# Nanobody variants against a cyanobacterial transposase helix-turn-helix protein

A histidine on one of the target's helices sat at the heart of this site, met by two tyrosines and a leucine from the starting nanobody (VHH). The target was a transposase helix-turn-helix domain-containing protein from Cyanophyceae, possibly a single domain of it. All structures and outcomes here were computed, and none was checked by experiment.

Target sequence: MKNPLHYIHKYPHRTKRLLGIDFQQFLQLLEQAELSHTERQAELERQKVRINAKGGGRKPLLSVAEEVCLCLFYLRHYPTFEVLGLQFGVSKTEANDTVHYWLKILRVLLPASLRRTCGIKKQ

Starting nanobody: QLQLVESGGGLVQAGGSMRLSCAASGSDGDAYWGWHRQAPGKQRELVAAIYSRVTYYDDSVKGRFTISRDNTKNTVYLQMNSLKVEDTAVYYCARYDLDDSGPEYWGQGTQVTVSS

This is the structural model for those sequences.
Amino acid sequence: MKNPLHYIHKYPHRTKRLLGIDFQQFLQLLEQAELSHTERQAELERQKVRINAKGGGRKPLLSVAEEVCLCLFYLRHYPTFEVLGLQFGVSKTEANDTVHYWLKILRVLLPASLRRTCGIKKQ
Amino acid sequence: QLQLVESGGGLVQAGGSMRLSCAASGSDGDAYWGWHRQAPGKQRELVAAIYSRVTYYDDSVKGRFTISRDNTKNTVYLQMNSLKVEDTAVYYCARYDLDDSGPEYWGQGTQVTVSS
């Protein structure tokens, strides 16, 4: 089953209803998200705690774009994490971890007006 | 006034590689570009897309196809590796209008034929 990221690439005009921001805003957010993610991964590598070897172990199941989409979708609709995981092909736990990871980043990347539009508020 | 010209298609054996190019005439800038394909008797489908550094791939081509752009040449590329017979289609370059209208400009298409 194709996830919501595929859906909005097929139907860009539906992005605001599904994610709370329009398609152009989403694409611009993804560009910033890719840079922030790369910087955070580099910082974790520099902290010398080798809990996970670089390039070793597991490969991420979702791309950055899919994870941001997952987080925005959660904030827009508030599905259970089990349902969210089914929609994106990941476990309930992985969906929960993805939301928490990206929520912190999105609070920094989005201006206050867009944070409200995306449903970024106290949980 | 914007025109898109695809090139690089042709005949290739299964397992082979091919690179498609899409050159735009006219204005450039940050645009959402895509490659679509249409096999005989099937609906046109989005294969890959690019906006700045952000890329998207259909699951059927993920890991085999790579979209890229060269802003100095106003050109978008599709590198296709490990080609399969089911990749046989007319491939279209498209430029999207980000105001929700979907693709605004289409190229003429280039035939890609993958033989076993």

Numbering is sequential along each chain and follows no antibody scheme. In the starting model, binder Y32 (CDR1) hydrogen-bonded to that histidine, target H9, and lay against H9, F23 and L27. In the binder's CDR2, Y51 rested on target L27 and Q28, S52 hydrogen-bonded to E31, and V54 touched L30 and E31. Binder Y56, also in CDR2, covered target L5, H6 and H9 and hydrogen-bonded to H6. Binder L98 (CDR3) met target F23 and Q24, and framework L46 met H9. Binder D58 and K62 formed salt bridges with target K2 and E66, respectively.

Each trial made replacements in the parent sequence, meaning the best binder up to that point, and was compared with it.

## Trial 1: Y56N/D100W

With Y56N/D100W, predicted affinity decreased sharply. The variant could not be placed reliably on the target. Asparagine is probably too small to cover target L5, H6 and H9 as tyrosine had, although the bulky tryptophan, at a CDR3 position with no stable contact, may also have mattered.

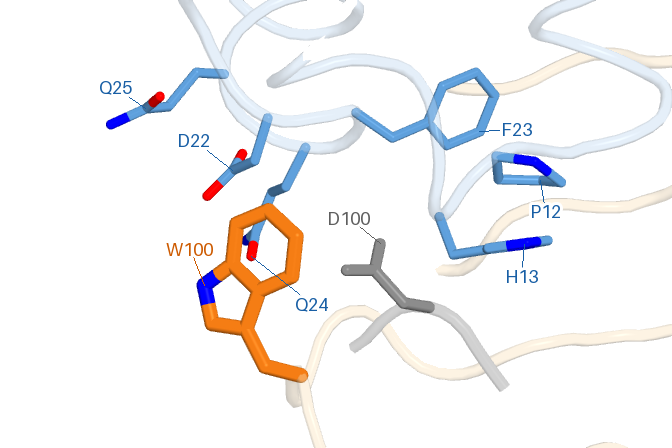
D100W overlaid on the parent's pose near target H13, F23 and Q24, with the old side chain gray, the new one orange and target residues blue. Only one of the repeated predictions is pictured each time, with dashes for its possible hydrogen bonds; the text counts only contacts that most of the models share.

## Trial 2: Y32H/Y51F

Y32H/Y51F made the modelled interaction much weaker, and no dependable binding mode emerged. Both tyrosines had touched target L27. Histidine may have been too short to bridge target H9, F23 and L27, while phenylalanine removed a hydroxyl near Q28. The two effects could not be separated.

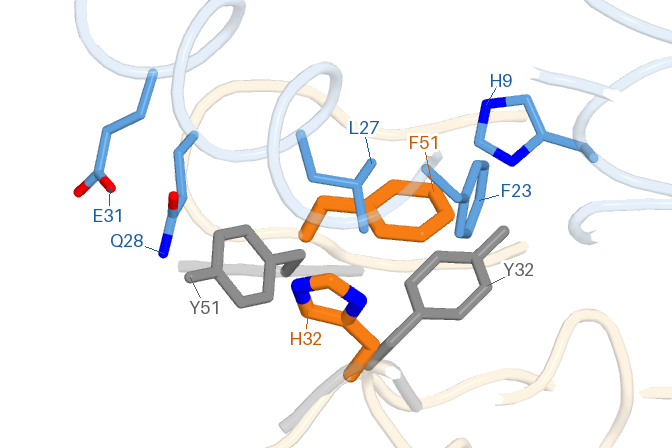
Y32H/Y51F overlaid on the parent's pose, with target H9, F23, L27 and Q28.

## Trial 3: Y56L

Y56L alone brought a large decrease in predicted affinity and left the binder's placement uncertain. Leucine is hydrophobic but lacks the flat ring that had lain across target L5, H6 and H9, and it cannot hydrogen-bond to H6. Hydrophobicity was apparently not enough beside these histidines.

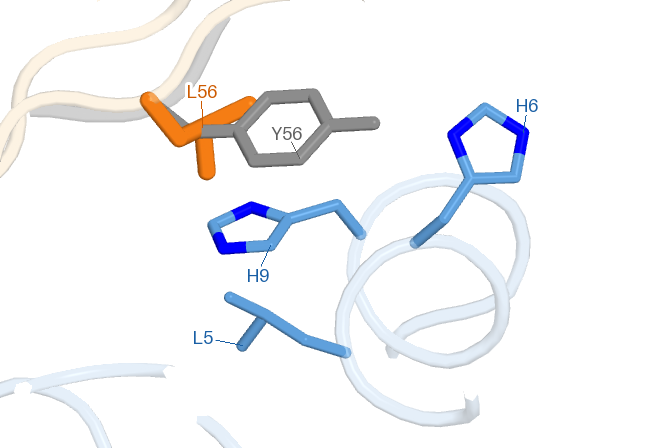
Y56L superimposed on the parent's pose beside target L5, H6 and H9.

## Trial 4: Y32E/S52R

After Y32E/S52R, the modelled interaction was far weaker, with no trustworthy structure to inspect. Glutamate would put a charge against hydrophobic target F23 and L27, a plausible penalty. Arginine simultaneously replaced the serine bonded to target E31, so neither replacement was tested cleanly.

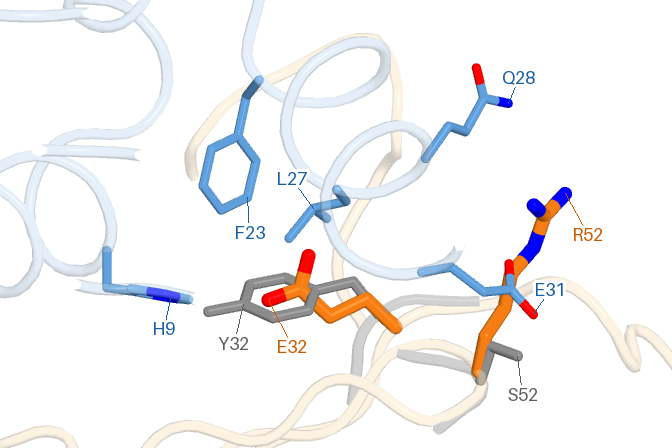
Y32E/S52R overlaid on the parent's pose, with target H9, F23, L27 and E31.

## Trial 5: Y51L/Y56Q

Y51L/Y56Q lowered predicted affinity greatly, and the new contacts could not be established. Both CDR2 rings were gone, one from target L27 and Q28 and the other from L5, H6 and H9. Lost aromatic surface at either position could account for the result.

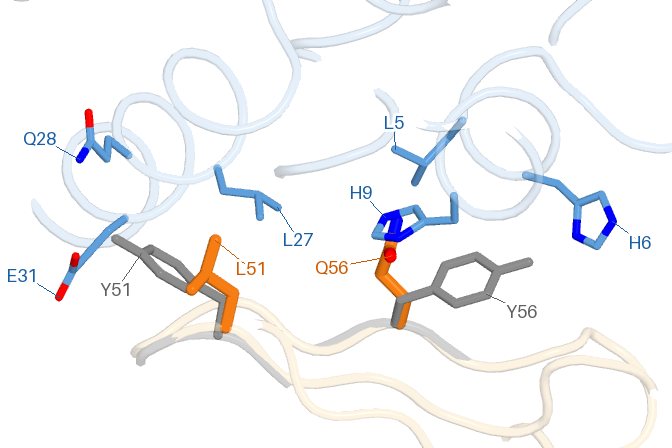
Y51L/Y56Q set on the parent's pose, with target H6, H9, L27 and Q28.

## Trial 6: Y51I/R53K

The pair Y51I/R53K gave a much weaker modelled interaction and no settled orientation. Binder R53 had only grazed target L35, and lysine kept its charge. Suspicion therefore fell more on branched isoleucine replacing the ring over target L27 and Q28, though this was not isolated.

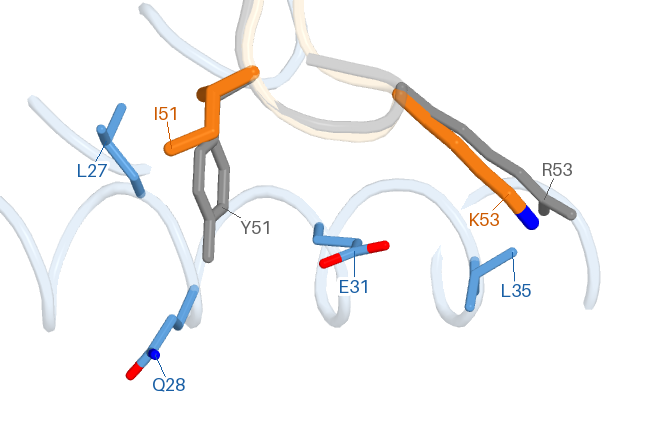
Y51I/R53K overlaid on the parent's pose near target L27, Q28, E31 and L35.

## Trial 7: V54K/D100H

With V54K/D100H, predicted affinity decreased, and the geometry of the complex was uncertain. Valine had fitted against target L30 and E31. Lysine could in principle pair with E31, but its length and charge may have suited L30 poorly. Binder D100 had no lasting contact to lose, and the histidine's effect remained unknown.

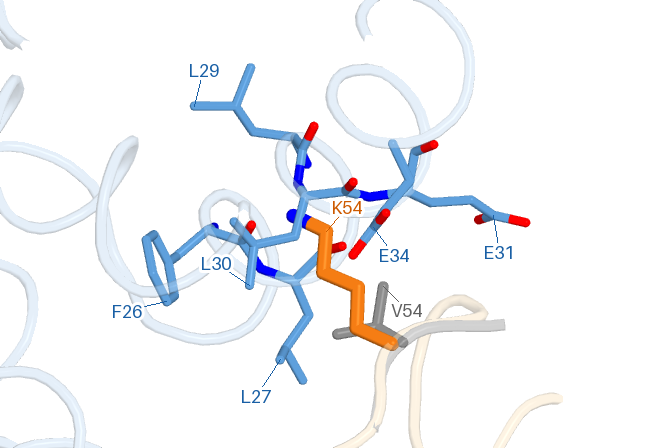
V54K superimposed on the parent's pose near target L27, L30, E31 and E34.

## Trial 8: Y32I

The single replacement Y32I weakened the modelled interaction. No reliable arrangement was found, but isoleucine cannot make tyrosine's hydrogen bond to target H9 and probably covers less of F23 and L27. The position seemed to need a long ring with a polar tip.

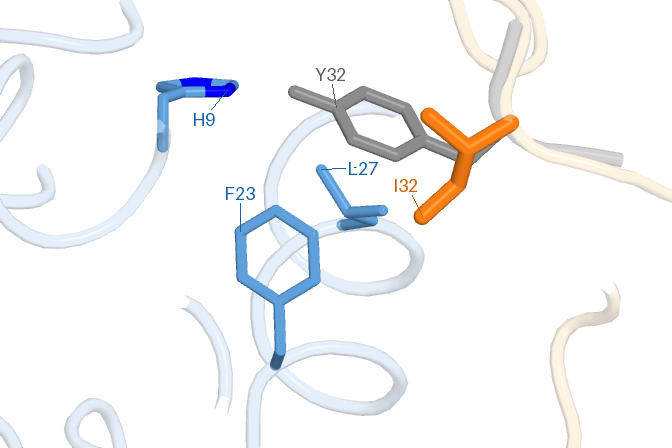
Y32I overlaid on the parent's pose among target H9, F23 and L27.

## Trial 9: Y56R

Y56R caused a steep decrease in predicted affinity, leaving the contacts in doubt. Arginine is large and can donate hydrogen bonds, yet it did not substitute for tyrosine on target L5, H6 and H9. Together with Y56L, this suggested a need for aromatic shape.

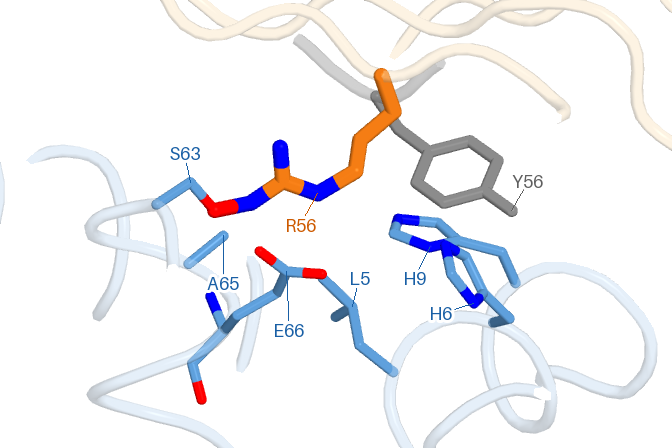
Y56R with target L5, H6, H9 and E66.

## Trial 10: Y51N/L98N

Under Y51N/L98N, the modelled interaction became far weaker and lacked a credible binding mode. Binder Y51 had covered target L27 and Q28, and binder L98 had covered F23 and Q24. Two small polar amides probably left the hydrophobic part of this helix poorly matched, though their separate costs were unknown.

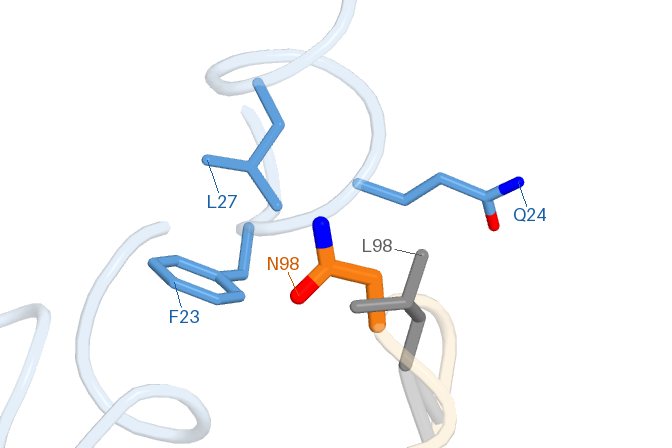
L98N set on the parent's pose beside target F23, Q24 and L27.

## Trial 11: Y96R/G102Y

With Y96R/G102Y, predicted affinity increased. Neither CDR3 position had held a stable contact before. Now binder Y102 lay against target H13, and R96 brushed target P12. The new ring plausibly widened the interface while sparing its center, although either replacement could have contributed. Both entered the parent sequence.

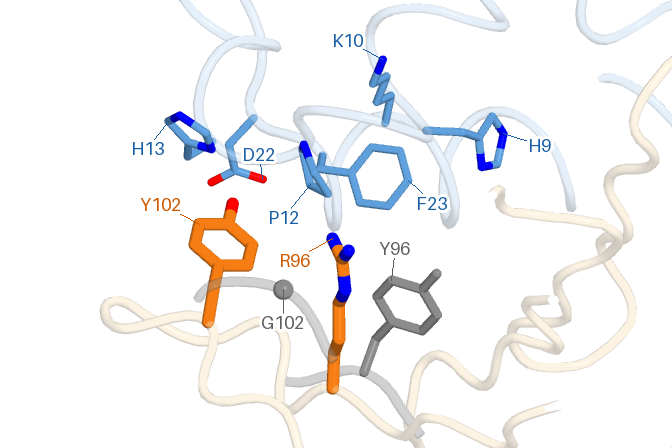
Y96R/G102Y with target H9, P12, H13 and F23.

## Trial 12: Y56F/D99G

Y56F/D99G left predicted affinity about level. Phenylalanine lost the hydrogen bond to target H6 but lay on L5, H6 and H9, while binder position 99, previously free of the target, just reached Q24. Unless the glycine masked a loss, the ring at 56 mattered more than its hydroxyl, consistent with the non-aromatic replacements there. The parent sequence was retained.

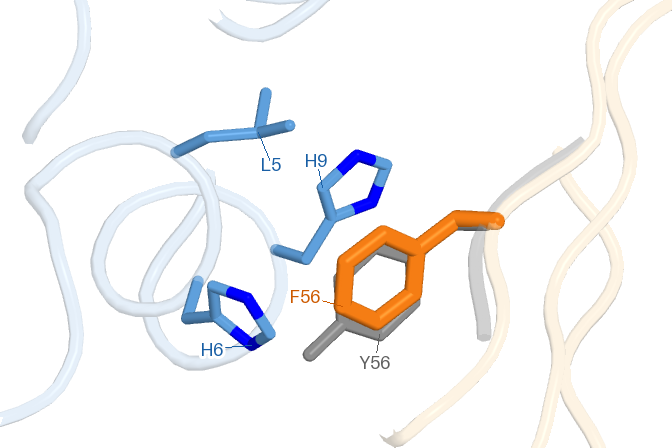
Y56F beside target L5, H6 and H9.

## Trial 13: S52R

S52R on its own made the modelled interaction stronger. Serine had touched and hydrogen-bonded to target E31; arginine kept the contact and formed a salt bridge, so charge pairing was the likely benefit. This pointed to Y32E as the problem in trial 4, although the parent sequence had changed since then. R52 was carried forward.

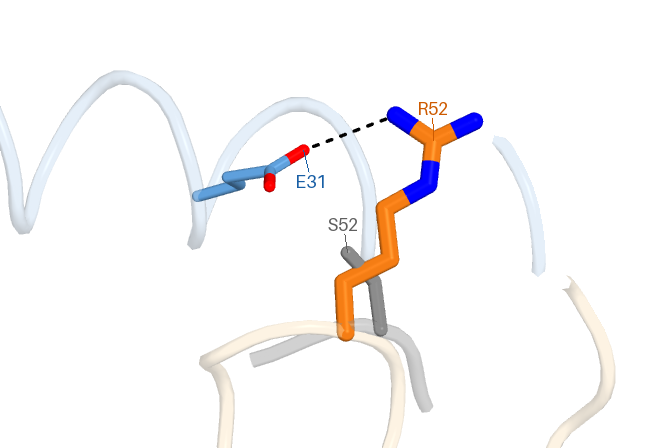
S52R next to target E31.

## Trial 14: Y51V/R53N

Following Y51V/R53N, predicted affinity fell sharply, and the binder had no well-defined placement. In the current parent sequence, binder R53 also formed a salt bridge with target E31, which neutral asparagine could not keep. Valine meanwhile removed the ring from target L27 and Q28. Either loss, or both, may have been responsible.

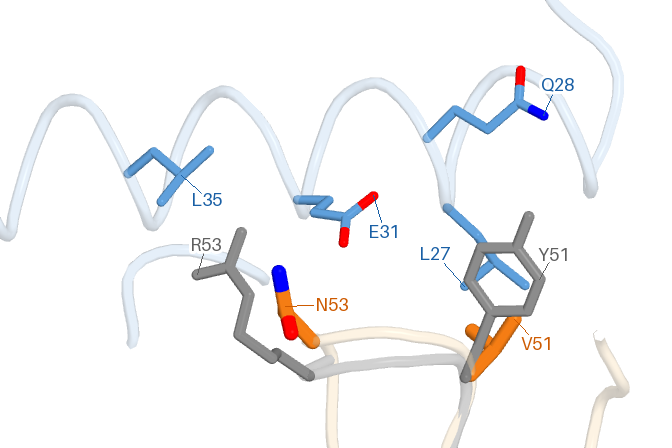
Y51V/R53N overlaid on the parent's pose, with target L27, Q28, E31 and L35.

## Trial 15: V54F/D100G

V54F/D100G produced a weaker modelled interaction. Phenylalanine kept valine's contacts with target L30 and E31 and added E34, and G100 lightly touched target Q24. Binder L98 gained target L27, but binder Y51 lost Q28. The larger ring may have shifted CDR2, or glycine may have loosened CDR3. Reaching more residues did not ensure a better fit.

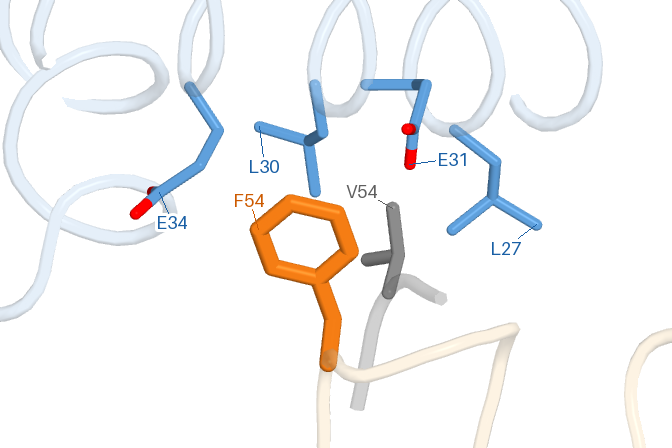
V54F with target L27, L30, E31 and E34.

## Trial 16: S101T

After S101T, predicted affinity was essentially unchanged. Serine had only skimmed target H13, and threonine made no persistent contact, so little seemed to depend on this side chain. The replacement was not kept.

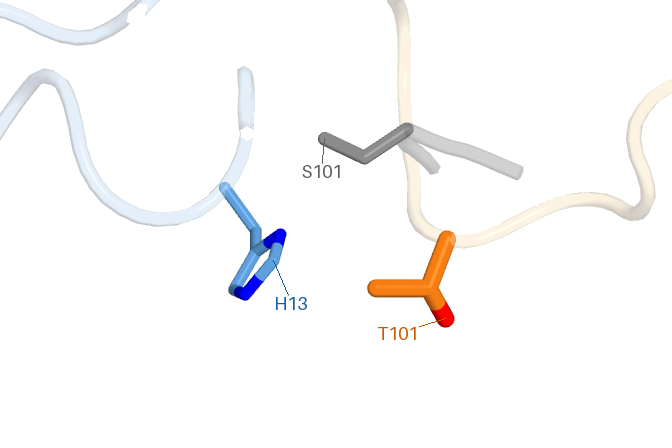
S101T near target H13.

## Trial 17: W33Y/P103T

W33Y/P103T strengthened the modelled interaction. Neither position held a stable target contact before or after, so direct contacts did not explain it. Elsewhere, binder R96 gained a hydrogen bond to the backbone of target H9, L98 reached target L27, and K62 regained its salt bridge with target E66. One or both replacements may have adjusted how the loops sat. Both joined the parent sequence.

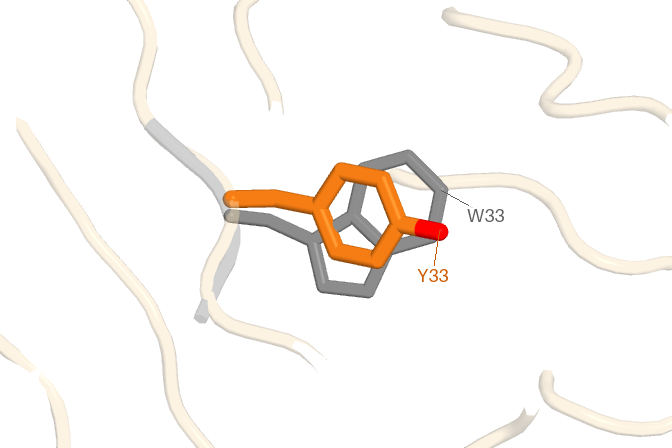
W33Y, with no target residue near enough to be drawn.

## Trial 18: V54L/Y102F

With V54L/Y102F, predicted affinity decreased. Leucine added target L27 to valine's contacts with L30 and E31. Binder Y102 had by now spanned target P12, H13 and F23, whereas phenylalanine reached only P12 and H13. The missing hydroxyl, crowding at position 54, or both could explain the decline.

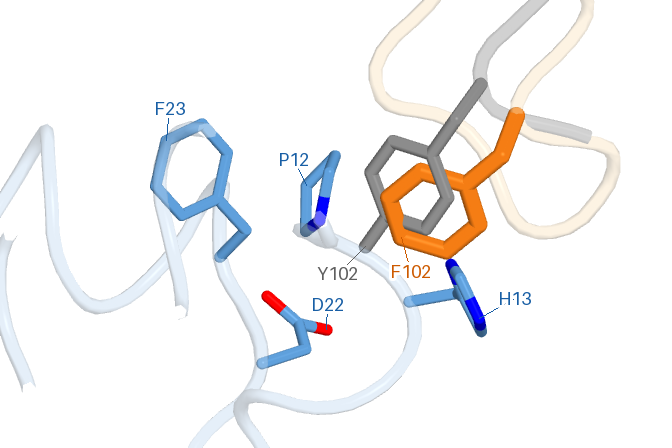
Y102F with target P12, H13, D22 and F23.

## The best design and what the predictions favored

The best design came from trial 17 and carried W33Y/S52R/Y96R/G102Y/P103T. Its predicted affinity was far higher than that of the starting nanobody, and its interface was modelled with confidence.

Final nanobody: QLQLVESGGGLVQAGGSMRLSCAASGSDGDAYYGWHRQAPGKQRELVAAIYRRVTYYDDSVKGRFTISRDNTKNTVYLQMNSLKVEDTAVYYCARRDLDDSYTEYWGQGTQVTVSS

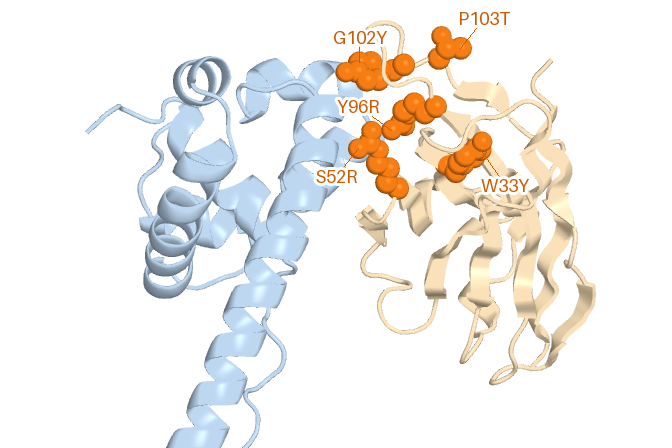
The whole final complex, with the target pale blue, the binder pale orange and side chains that differ from the start as orange spheres.

The predictions favored aromatic side chains around target H9, F23 and L27. Binder position 32 did best as tyrosine, which combined a hydrogen bond with hydrophobic cover. Position 56 needed a ring, with the hydroxyl apparently optional. Tyrosine at 51 and leucine at 98 also looked worth keeping, although they were only replaced alongside other residues.

Around that core, the models favored arginine at binder position 52, joined by R53 in pairing with target E31, and a compact valine at 54. In CDR3, R96 and Y102 together extended the interface to target P12 and H13, while the Y33/T103 pair seemed to help indirectly. Binder D58 and K62 supplied salt bridges to target K2 and E66, though binder D59 left a like charge near E66 whose cost was untested.

The predictions argued against non-aromatic residues at binder positions 32 and 56. On the less direct evidence of paired replacements, they also argued against giving up tyrosine at 51 or 102, and against adding bulk or charge at 54.